# Designing a minibinder against a Bacteroidota PPC domain-containing protein

How does a small helical protein grip a surface where oily side chains, charged groups and exposed backbone lie side by side? Covering the oily parts is generally favorable, but a polar group that loses its water needs a new partner. That is the problem posed by this site on a PPC domain-containing protein from Bacteroidota.

The target sequence is: MEFEQDNELIVIRLWKDEEILSSLTEFCNSHQIKAGWISGIGAAEKIIAGYYDFIRKEYVWKEFEGVHEIVPLTGNISQIGEKVFLHLHINFTDHDLSSYGGHLKSAIVNPTLEVIVCKLTRPLVRFYDIETGLYLLKLSNNNI

The starting binder, 64 residues long, is: RPATEADLAAAFAEFAAQRGEDEARQVVRSVVSNLYGNMGDLITDADLVQPVYDVFRDILPADQ

Predicted structure:
């Protein structure tokens, strides 16, 4: 990947064959990015996306064949304990412009992905909620 | 210090004794599903010991 920072914004371009989730997670770890927002557009193949089953408290995944347009990739950067946690959703289209989407598990960039990261200065942390079985954002309701 | 597999096994047993084994197994499954679903290839089975341990410790009642 390549990147360039302008104030609190970082523009990233992922190269062909880079995996989206792991590449962006490693970028955040390497640059001490503990909180922020992610938005991106591009194309990918071997997309694995899913949804959360509230009864089973598990994700259900589907793998999609072929190269798709990403319209968009979106999500946030937070922490579970000391580990960076990327919560990413993806919407993508095939050659017939049929649209699919869900929670992103994995996708391989082809030929490029263009990403903007908006950094926050304070860490965002998550906590495990036994009722939902999800790691939810822990927010303090501080003054605006 | 980091939690060991033995620490996790003890925390699981304590939670199961208070809330039942089915609920304890569901916590493990949901934590694992969340972490593998969101961290992909950056996480291994060994990396799951500490997060699962921490969840059990966080939701158990505080000592009196």

All structures here, and all verdicts on whether binding rises, falls or holds, are computed rather than measured. Each new design is made from the working design, meaning the best so far, and is compared with it.

1. If Gln18Gly were the only difference from the starting design, would binding remain the same? No, it is predicted to decrease. The binder's Gln18 sits in helix 1 and has no steady contact with the target, yet with glycine there the binder cannot be placed reliably. No direct contact explains this, although glycine's flexibility may weaken the helix.

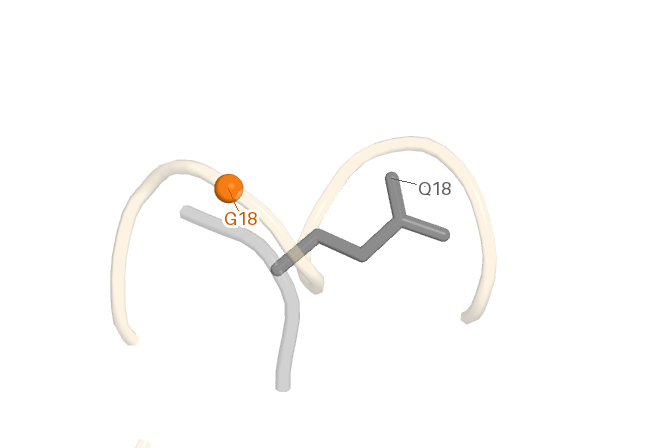
Gln18Gly is overlaid on the earlier design's pose, with the old side chain gray and the new one orange; target residues, blue in these close-ups, are too distant to appear. Only one of the repeated predictions is pictured each time, with dashes for its possible hydrogen bonds; some don't hold up in repeat predictions, and the text doesn't count them.

2. Would you keep the Val27Phe/Leu42Trp design or drop it? Drop it; predicted binding suffers. In the working design, Val27 of helix 2 rests against the target's Tyr128 and Ile130, while the binder's loop residue Leu42 lies on the target's Ser22, Thr25 and Glu26. With the aromatic replacements, no convincing binding arrangement emerges. Either ring may be too bulky, but their effects cannot be separated.

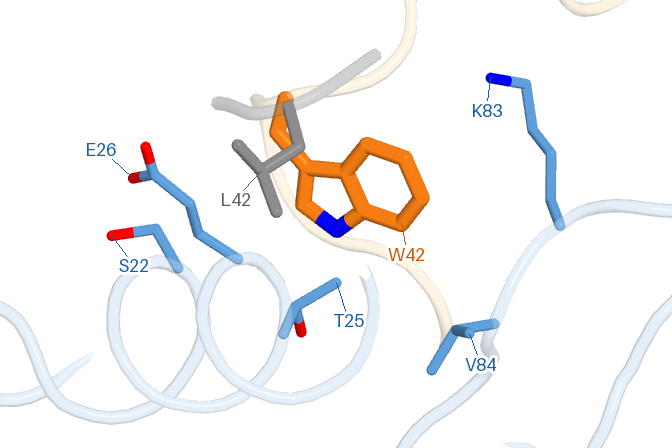
Leu42Trp is shown with the target's Ser22, Thr25, Glu26, Lys83 and Val84.

3. Is Ser33His/Asn38Trp a gain-of-affinity pair? No, it reduces predicted affinity. Both positions are in the binder's helix 2. Ser33 touches the target's Glu58 and hydrogen-bonds to the backbone of its Tyr59, while Asn38 meets the target's Phe85 and hydrogen-bonds to its His103. After mutation the binder's position becomes uncertain, perhaps because large rings cannot fit where small polar groups approach closely.

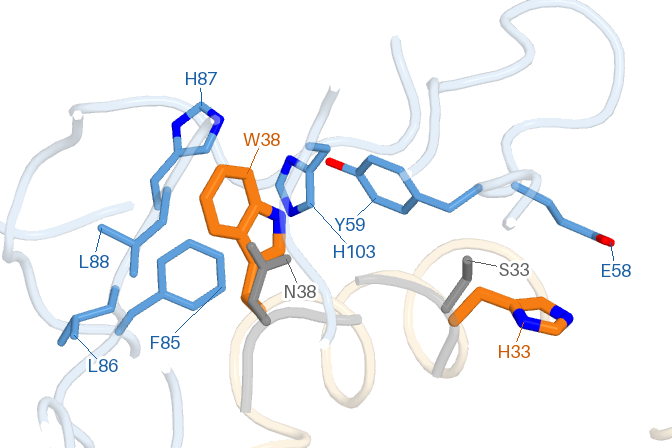
Ser33His/Asn38Trp is overlaid on the earlier design's pose, near the target's Glu58, Tyr59, Phe85 and His103.

4. Can Val55Leu be regarded as beneficial for engaging the target? No, it is computed to be detrimental. Val55, in the binder's helix 3, sits against the target's Tyr128 and Tyr135, and the leucine version yields no dependable model of the complex. Leucine is also oily but is longer and branches differently, so shape probably matters here.

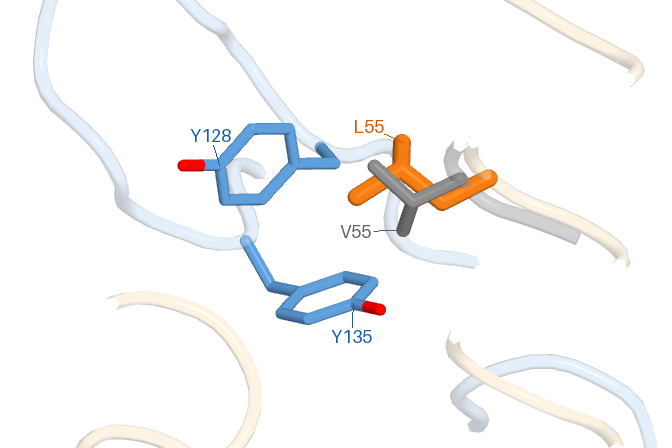
Val55Leu is shown beside the target's Tyr128 and Tyr135.

5. If Pro51Thr were the only change, would binding stay the same? No, it is predicted to increase greatly, and this becomes the working design. Proline and threonine alike only graze the target's Tyr135 from helix 3, and the differences appear elsewhere. The binder's Gly37 backbone now hydrogen-bonds to the target's His103, its Asn38 backbone pairs with that of the target's Leu86, and its Asp47 forms a salt bridge with the target's Lys83. Meanwhile, the binder's Val31 loses contact with the target's Tyr135. Proline constrains the backbone and lacks an amide hydrogen, so replacing it may let the helices settle into a better fit.

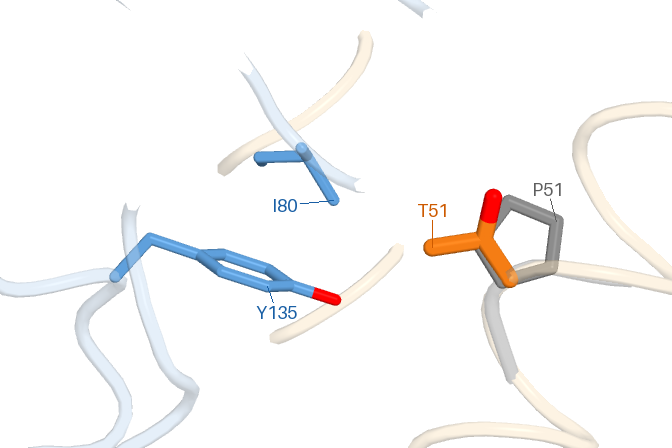
Pro51Thr is shown with the target's Ile80 and Tyr135.

6. Should Arg19Met/Gln26Arg be kept or dropped? Drop it; modelled binding suffers badly. Beforehand, Arg19 in helix 1 brushes the target's Ile130, and Gln26 in helix 2 lies against the target's Lys57. Afterward the binder has no well-defined placement. An arginine near the target's Arg56 and Lys57 could be repelled by their positive charge, though the methionine may share the blame.

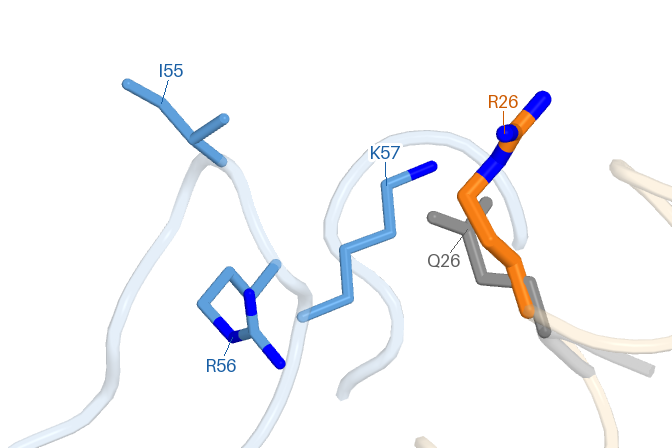
Gln26Arg is shown with the target's Ile55, Arg56 and Lys57.

7. Is Ile59Lys a gain-of-affinity mutation? No, it lowers computed affinity. Ile59 in helix 3 lightly touches the target's Tyr128 and Ile130, whereas lysine hydrogen-bonds to the backbone of that tyrosine. The new bond may not repay the cost of bringing a charge up to an oily patch.

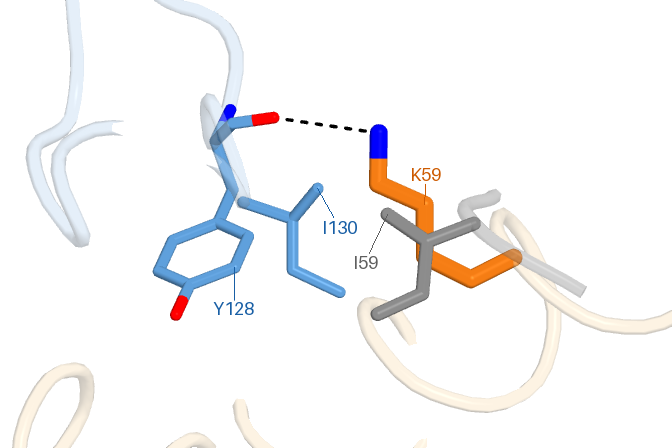
Ile59Lys is shown beside the target's Tyr128 and Ile130.

8. Does Leu42Val help the binder engage the target? Yes, it is predicted to be beneficial, and it joins the working design. Leucine in this loop contacts the target's Thr25 and Glu26, while valine keeps only Thr25. However, the backbone of the binder's Asp41 gains a hydrogen bond to the target's Ser22. The binder's Arg29 also reaches the target, bonding to the Arg56 backbone and leaning on Glu58. A shorter side chain plausibly lets the loop sit closer.

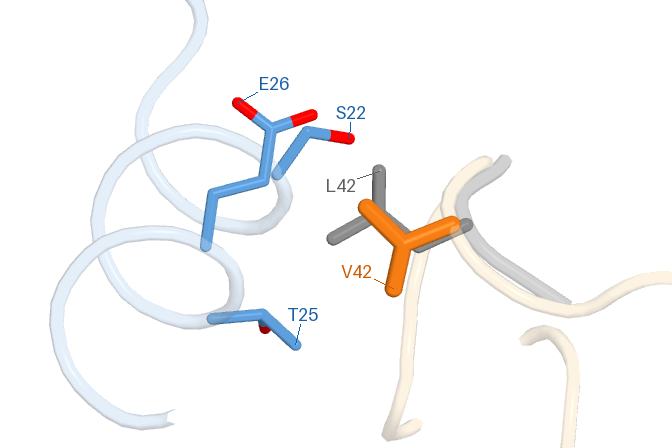
Leu42Val is shown with the target's Ser22, Thr25 and Glu26.

9. If Phe15Leu/Ile59Val were all that differed from the working design, would binding hold steady? No, it is expected to decrease. Phe15 in helix 1 skims the target's Ile130, a contact that leucine does not maintain. At binder position 59, valine meets the target's Tyr128 and Ile130, as isoleucine does in the working design. Farther away, the binder's Arg29 loses the target's Arg56 and Glu58. Trimming these oily side chains may loosen the packing, but neither mutation is tested alone.

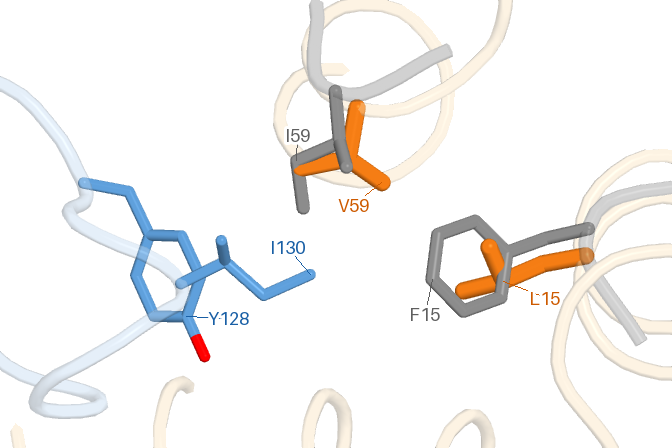
Phe15Leu/Ile59Val is shown with the target's Tyr128 and Ile130.

10. Would you keep Ser30Gly or drop it? Drop it; predicted binding falls sharply. Ser30, in the middle of helix 2, fits against the target's Lys57 and Gly133 and hydrogen-bonds to its Tyr128. Glycine has no hydroxyl and makes only faint contact with Tyr128 and Gly133. The binder's Gln26 also loses a hydrogen bond to the target's Lys57, and the contacts of the binder's Arg29 disappear. The missing hydroxyl and a floppier helix could both contribute.

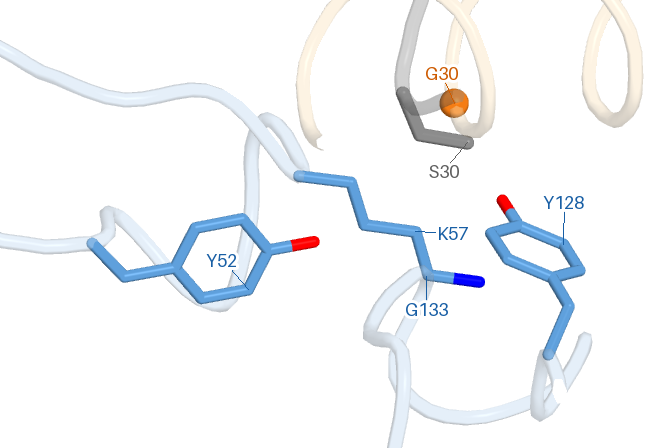
Ser30Gly is shown among the target's Tyr52, Lys57, Tyr128 and Gly133.

11. Does Val42Arg bring a gain in affinity? No, it reduces modelled affinity. Valine rests on the target's Thr25, but arginine finds no lasting partner. The contacts that the binder's Asp41 and Arg29 gain in design 8 vanish as well. Since valine also outperforms leucine, and the design containing tryptophan fares poorly, this loop position appears to favor a compact side chain.

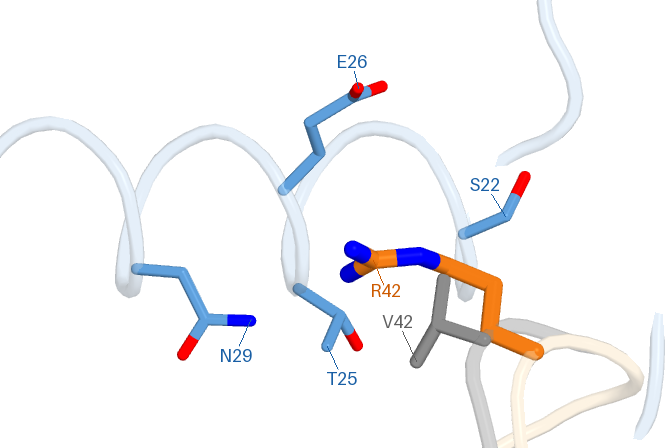
Val42Arg is shown with the target's Ser22, Thr25, Glu26 and Asn29.

12. Can Asn34Phe/Leu35Ile be counted as beneficial? No, it is predicted to be strongly detrimental. Asn34 in helix 2 hydrogen-bonds to the target's backbone at Gly133 and Tyr135 and nestles against its Leu134 and Tyr135. Phenylalanine keeps that packing and adds the target's Ile80 and Phe85, but cannot make those bonds. Isoleucine at binder position 35 gives up leucine's slight touch on Ile80, and the binder's Gln26 and Arg29 lose their hydrogen bonds to the target. Unpartnered target backbone is a likely cost, although this pair cannot isolate it.

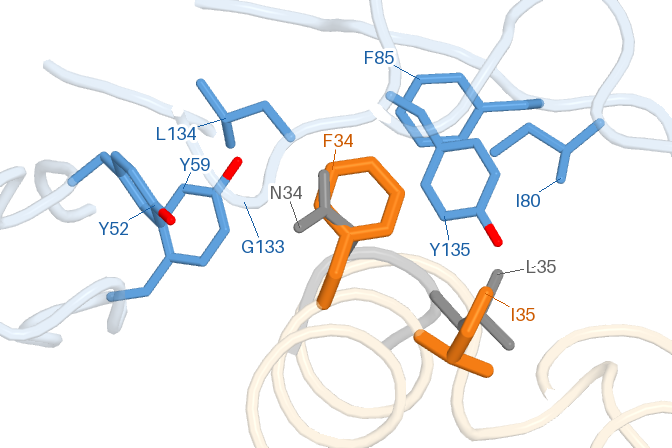
Asn34Phe/Leu35Ile is shown with the target's Ile80, Phe85, Gly133, Leu134 and Tyr135.

13. With only Phe15Ser/Arg29His changed, would binding remain the same? No, it is computed to decrease. Serine loses phenylalanine's marginal contact with the target's Ile130. Histidine, in helix 2, stays against the target's Glu58 and hydrogen-bonds to it, but lacks arginine's bond to the target's Arg56 backbone. The binder's Met39 and Asp41 also part from the target's Ile80 and Ser22, respectively. Histidine's shorter reach or poorer packing around helix 1 could be responsible.

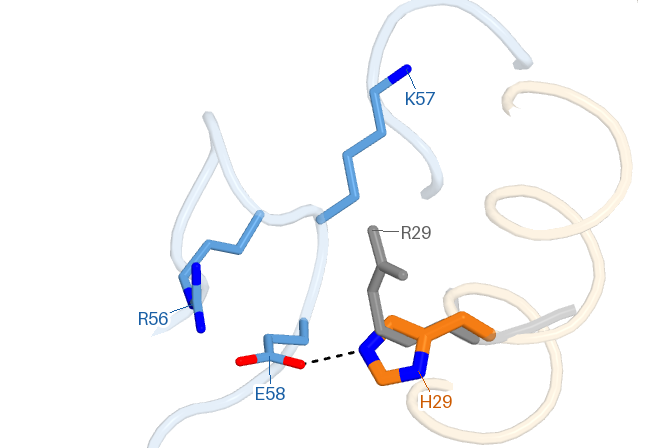
Arg29His is shown beside the target's Arg56, Lys57 and Glu58.

14. Is Val31Ala/Gly40Met a design to keep or to drop? Drop it; expected binding is far weaker. Val31 in helix 2 contacts the target's Tyr128, and the binder's loop residue Gly40 just reaches the target's Leu21 and Ser22. The mutated binder cannot be positioned with confidence. Alanine may leave a gap, or methionine may crowd a turn that relies on glycine's flexibility.

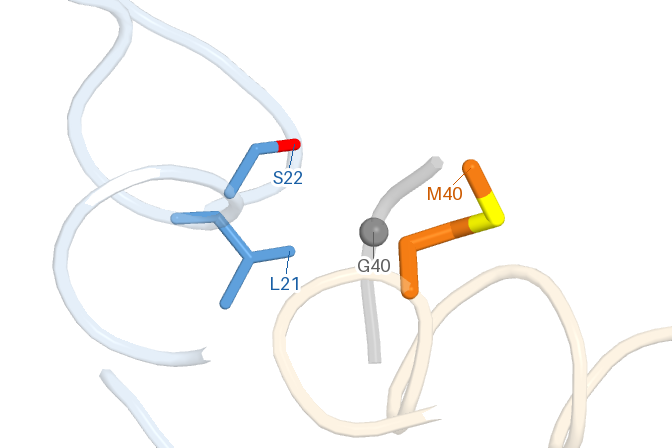
Gly40Met is overlaid on the earlier design's pose, next to the target's Leu21 and Ser22.

15. Is Asn34Leu a gain-of-affinity mutation? No, it greatly reduces predicted affinity. Leucine lies against the target's Phe85, Leu134 and Tyr135 but forfeits asparagine's hydrogen bonds to the target backbone. The binder's Gln26 and Arg29 again lose their bonds, although its Asn38 gains packing against the target's His103. This single mutation supports the inference from design 12 that oily contact cannot replace the amide at binder position 34.

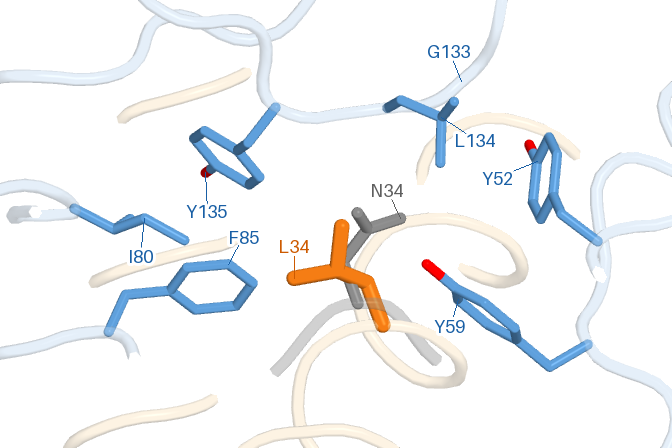
Asn34Leu is shown with the target's Ile80, Phe85, Gly133, Leu134 and Tyr135.

16. Can Glu23Leu/Tyr36Glu be regarded as helpful for engagement? Yes, it is modelled as beneficial, and both helix 2 mutations enter the working design. Leucine settles onto the target's Ile130, which glutamate only grazes. At binder position 36, glutamate keeps tyrosine's faint contact with the target's Leu21 and edges toward its Lys105. The gain comes even though the binder's Gln26 loses its hydrogen bond to the target's Lys57, and the binder's Ile59 no longer packs against Ile130. Pairing oily with oily and negative with positive both make chemical sense, but neither mutation can claim the credit alone.

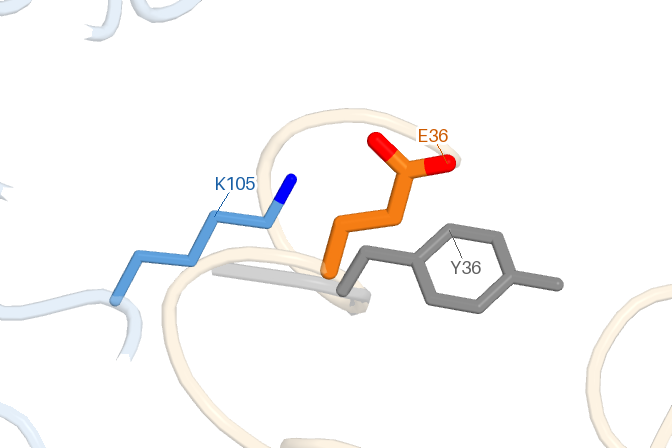
Tyr36Glu is shown beside the target's Lys105.

17. If Leu35Val/Pro61Glu were the only difference from the working design, would binding be unchanged? No, it is predicted to increase, and both mutations are kept. In helix 2, valine loses leucine's light touch on the target's Ile80. In helix 3, neither proline nor glutamate at position 61 contacts the target steadily. The binder's Phe15 leaves the target's Ile130, and its Asp41 loses the bond to the target's Ser22. These changes do not explain the gain, though removing a proline may steady helix 3.

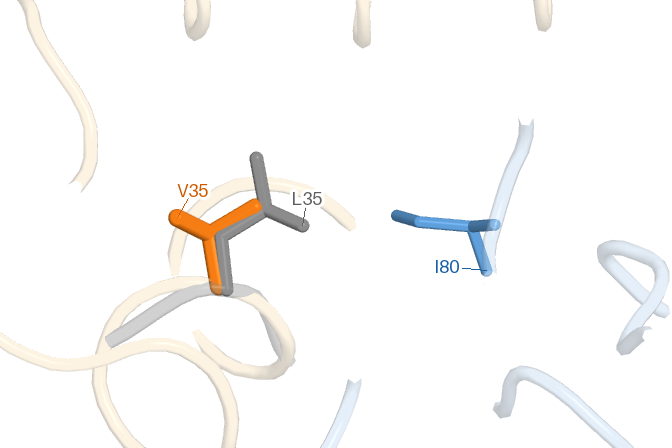
Leu35Val is shown beside the target's Ile80.

Design 17 is the best overall and is predicted to bind far better than the start, with a confidently modelled interface. It carries Glu23Leu/Leu35Val/Tyr36Glu/Leu42Val/Pro51Thr/Pro61Glu.

Its sequence is: RPATEADLAAAFAEFAAQRGEDLARQVVRSVVSNVEGNMGDVITDADLVQTVYDVFRDILEADQ

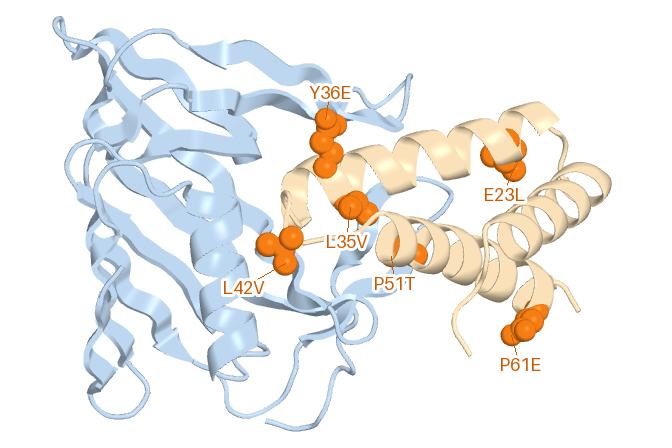
The whole final complex is shown with the target pale blue, the binder pale orange and the side chains that differ from the start as orange spheres.

So what does this target want from a binder? The predictions favor an interface carried by helix 2, with small polar side chains at its center. The clearest cases are the binder's Ser30, bonded to the target's Tyr128, and its Asn34, bonded to the target backbone at Gly133 and Tyr135. The binder's Arg29, Ser33 and Asn38 extend this backbone recognition to the target's Arg56, Tyr59 and Leu86, though each is tested only alongside another mutation.

Around that center, the predictions favor well-fitted oily side chains. The binder's Leu23, Val27, Val31, Val55 and Ile59 cover the target's Tyr128 and Ile130 patch, its Met39 lies on the target's Ile80, Lys83 and Phe85, and its compact Val42 meets the target helix around Thr25. In the final model, the acidic binder residues Glu36 and Asp47 form salt bridges with the target's Lys105 and Lys83, respectively, and Glu36 also hydrogen-bonds to the target's Trp61. Threonine is strongly preferred to proline at binder position 51, despite hardly touching the target.

In the binder, the predictions argue against glycine at helical positions 18 and 30, oily replacements for Asn34, long side chains at 42, leucine at 55 and lysine at 59.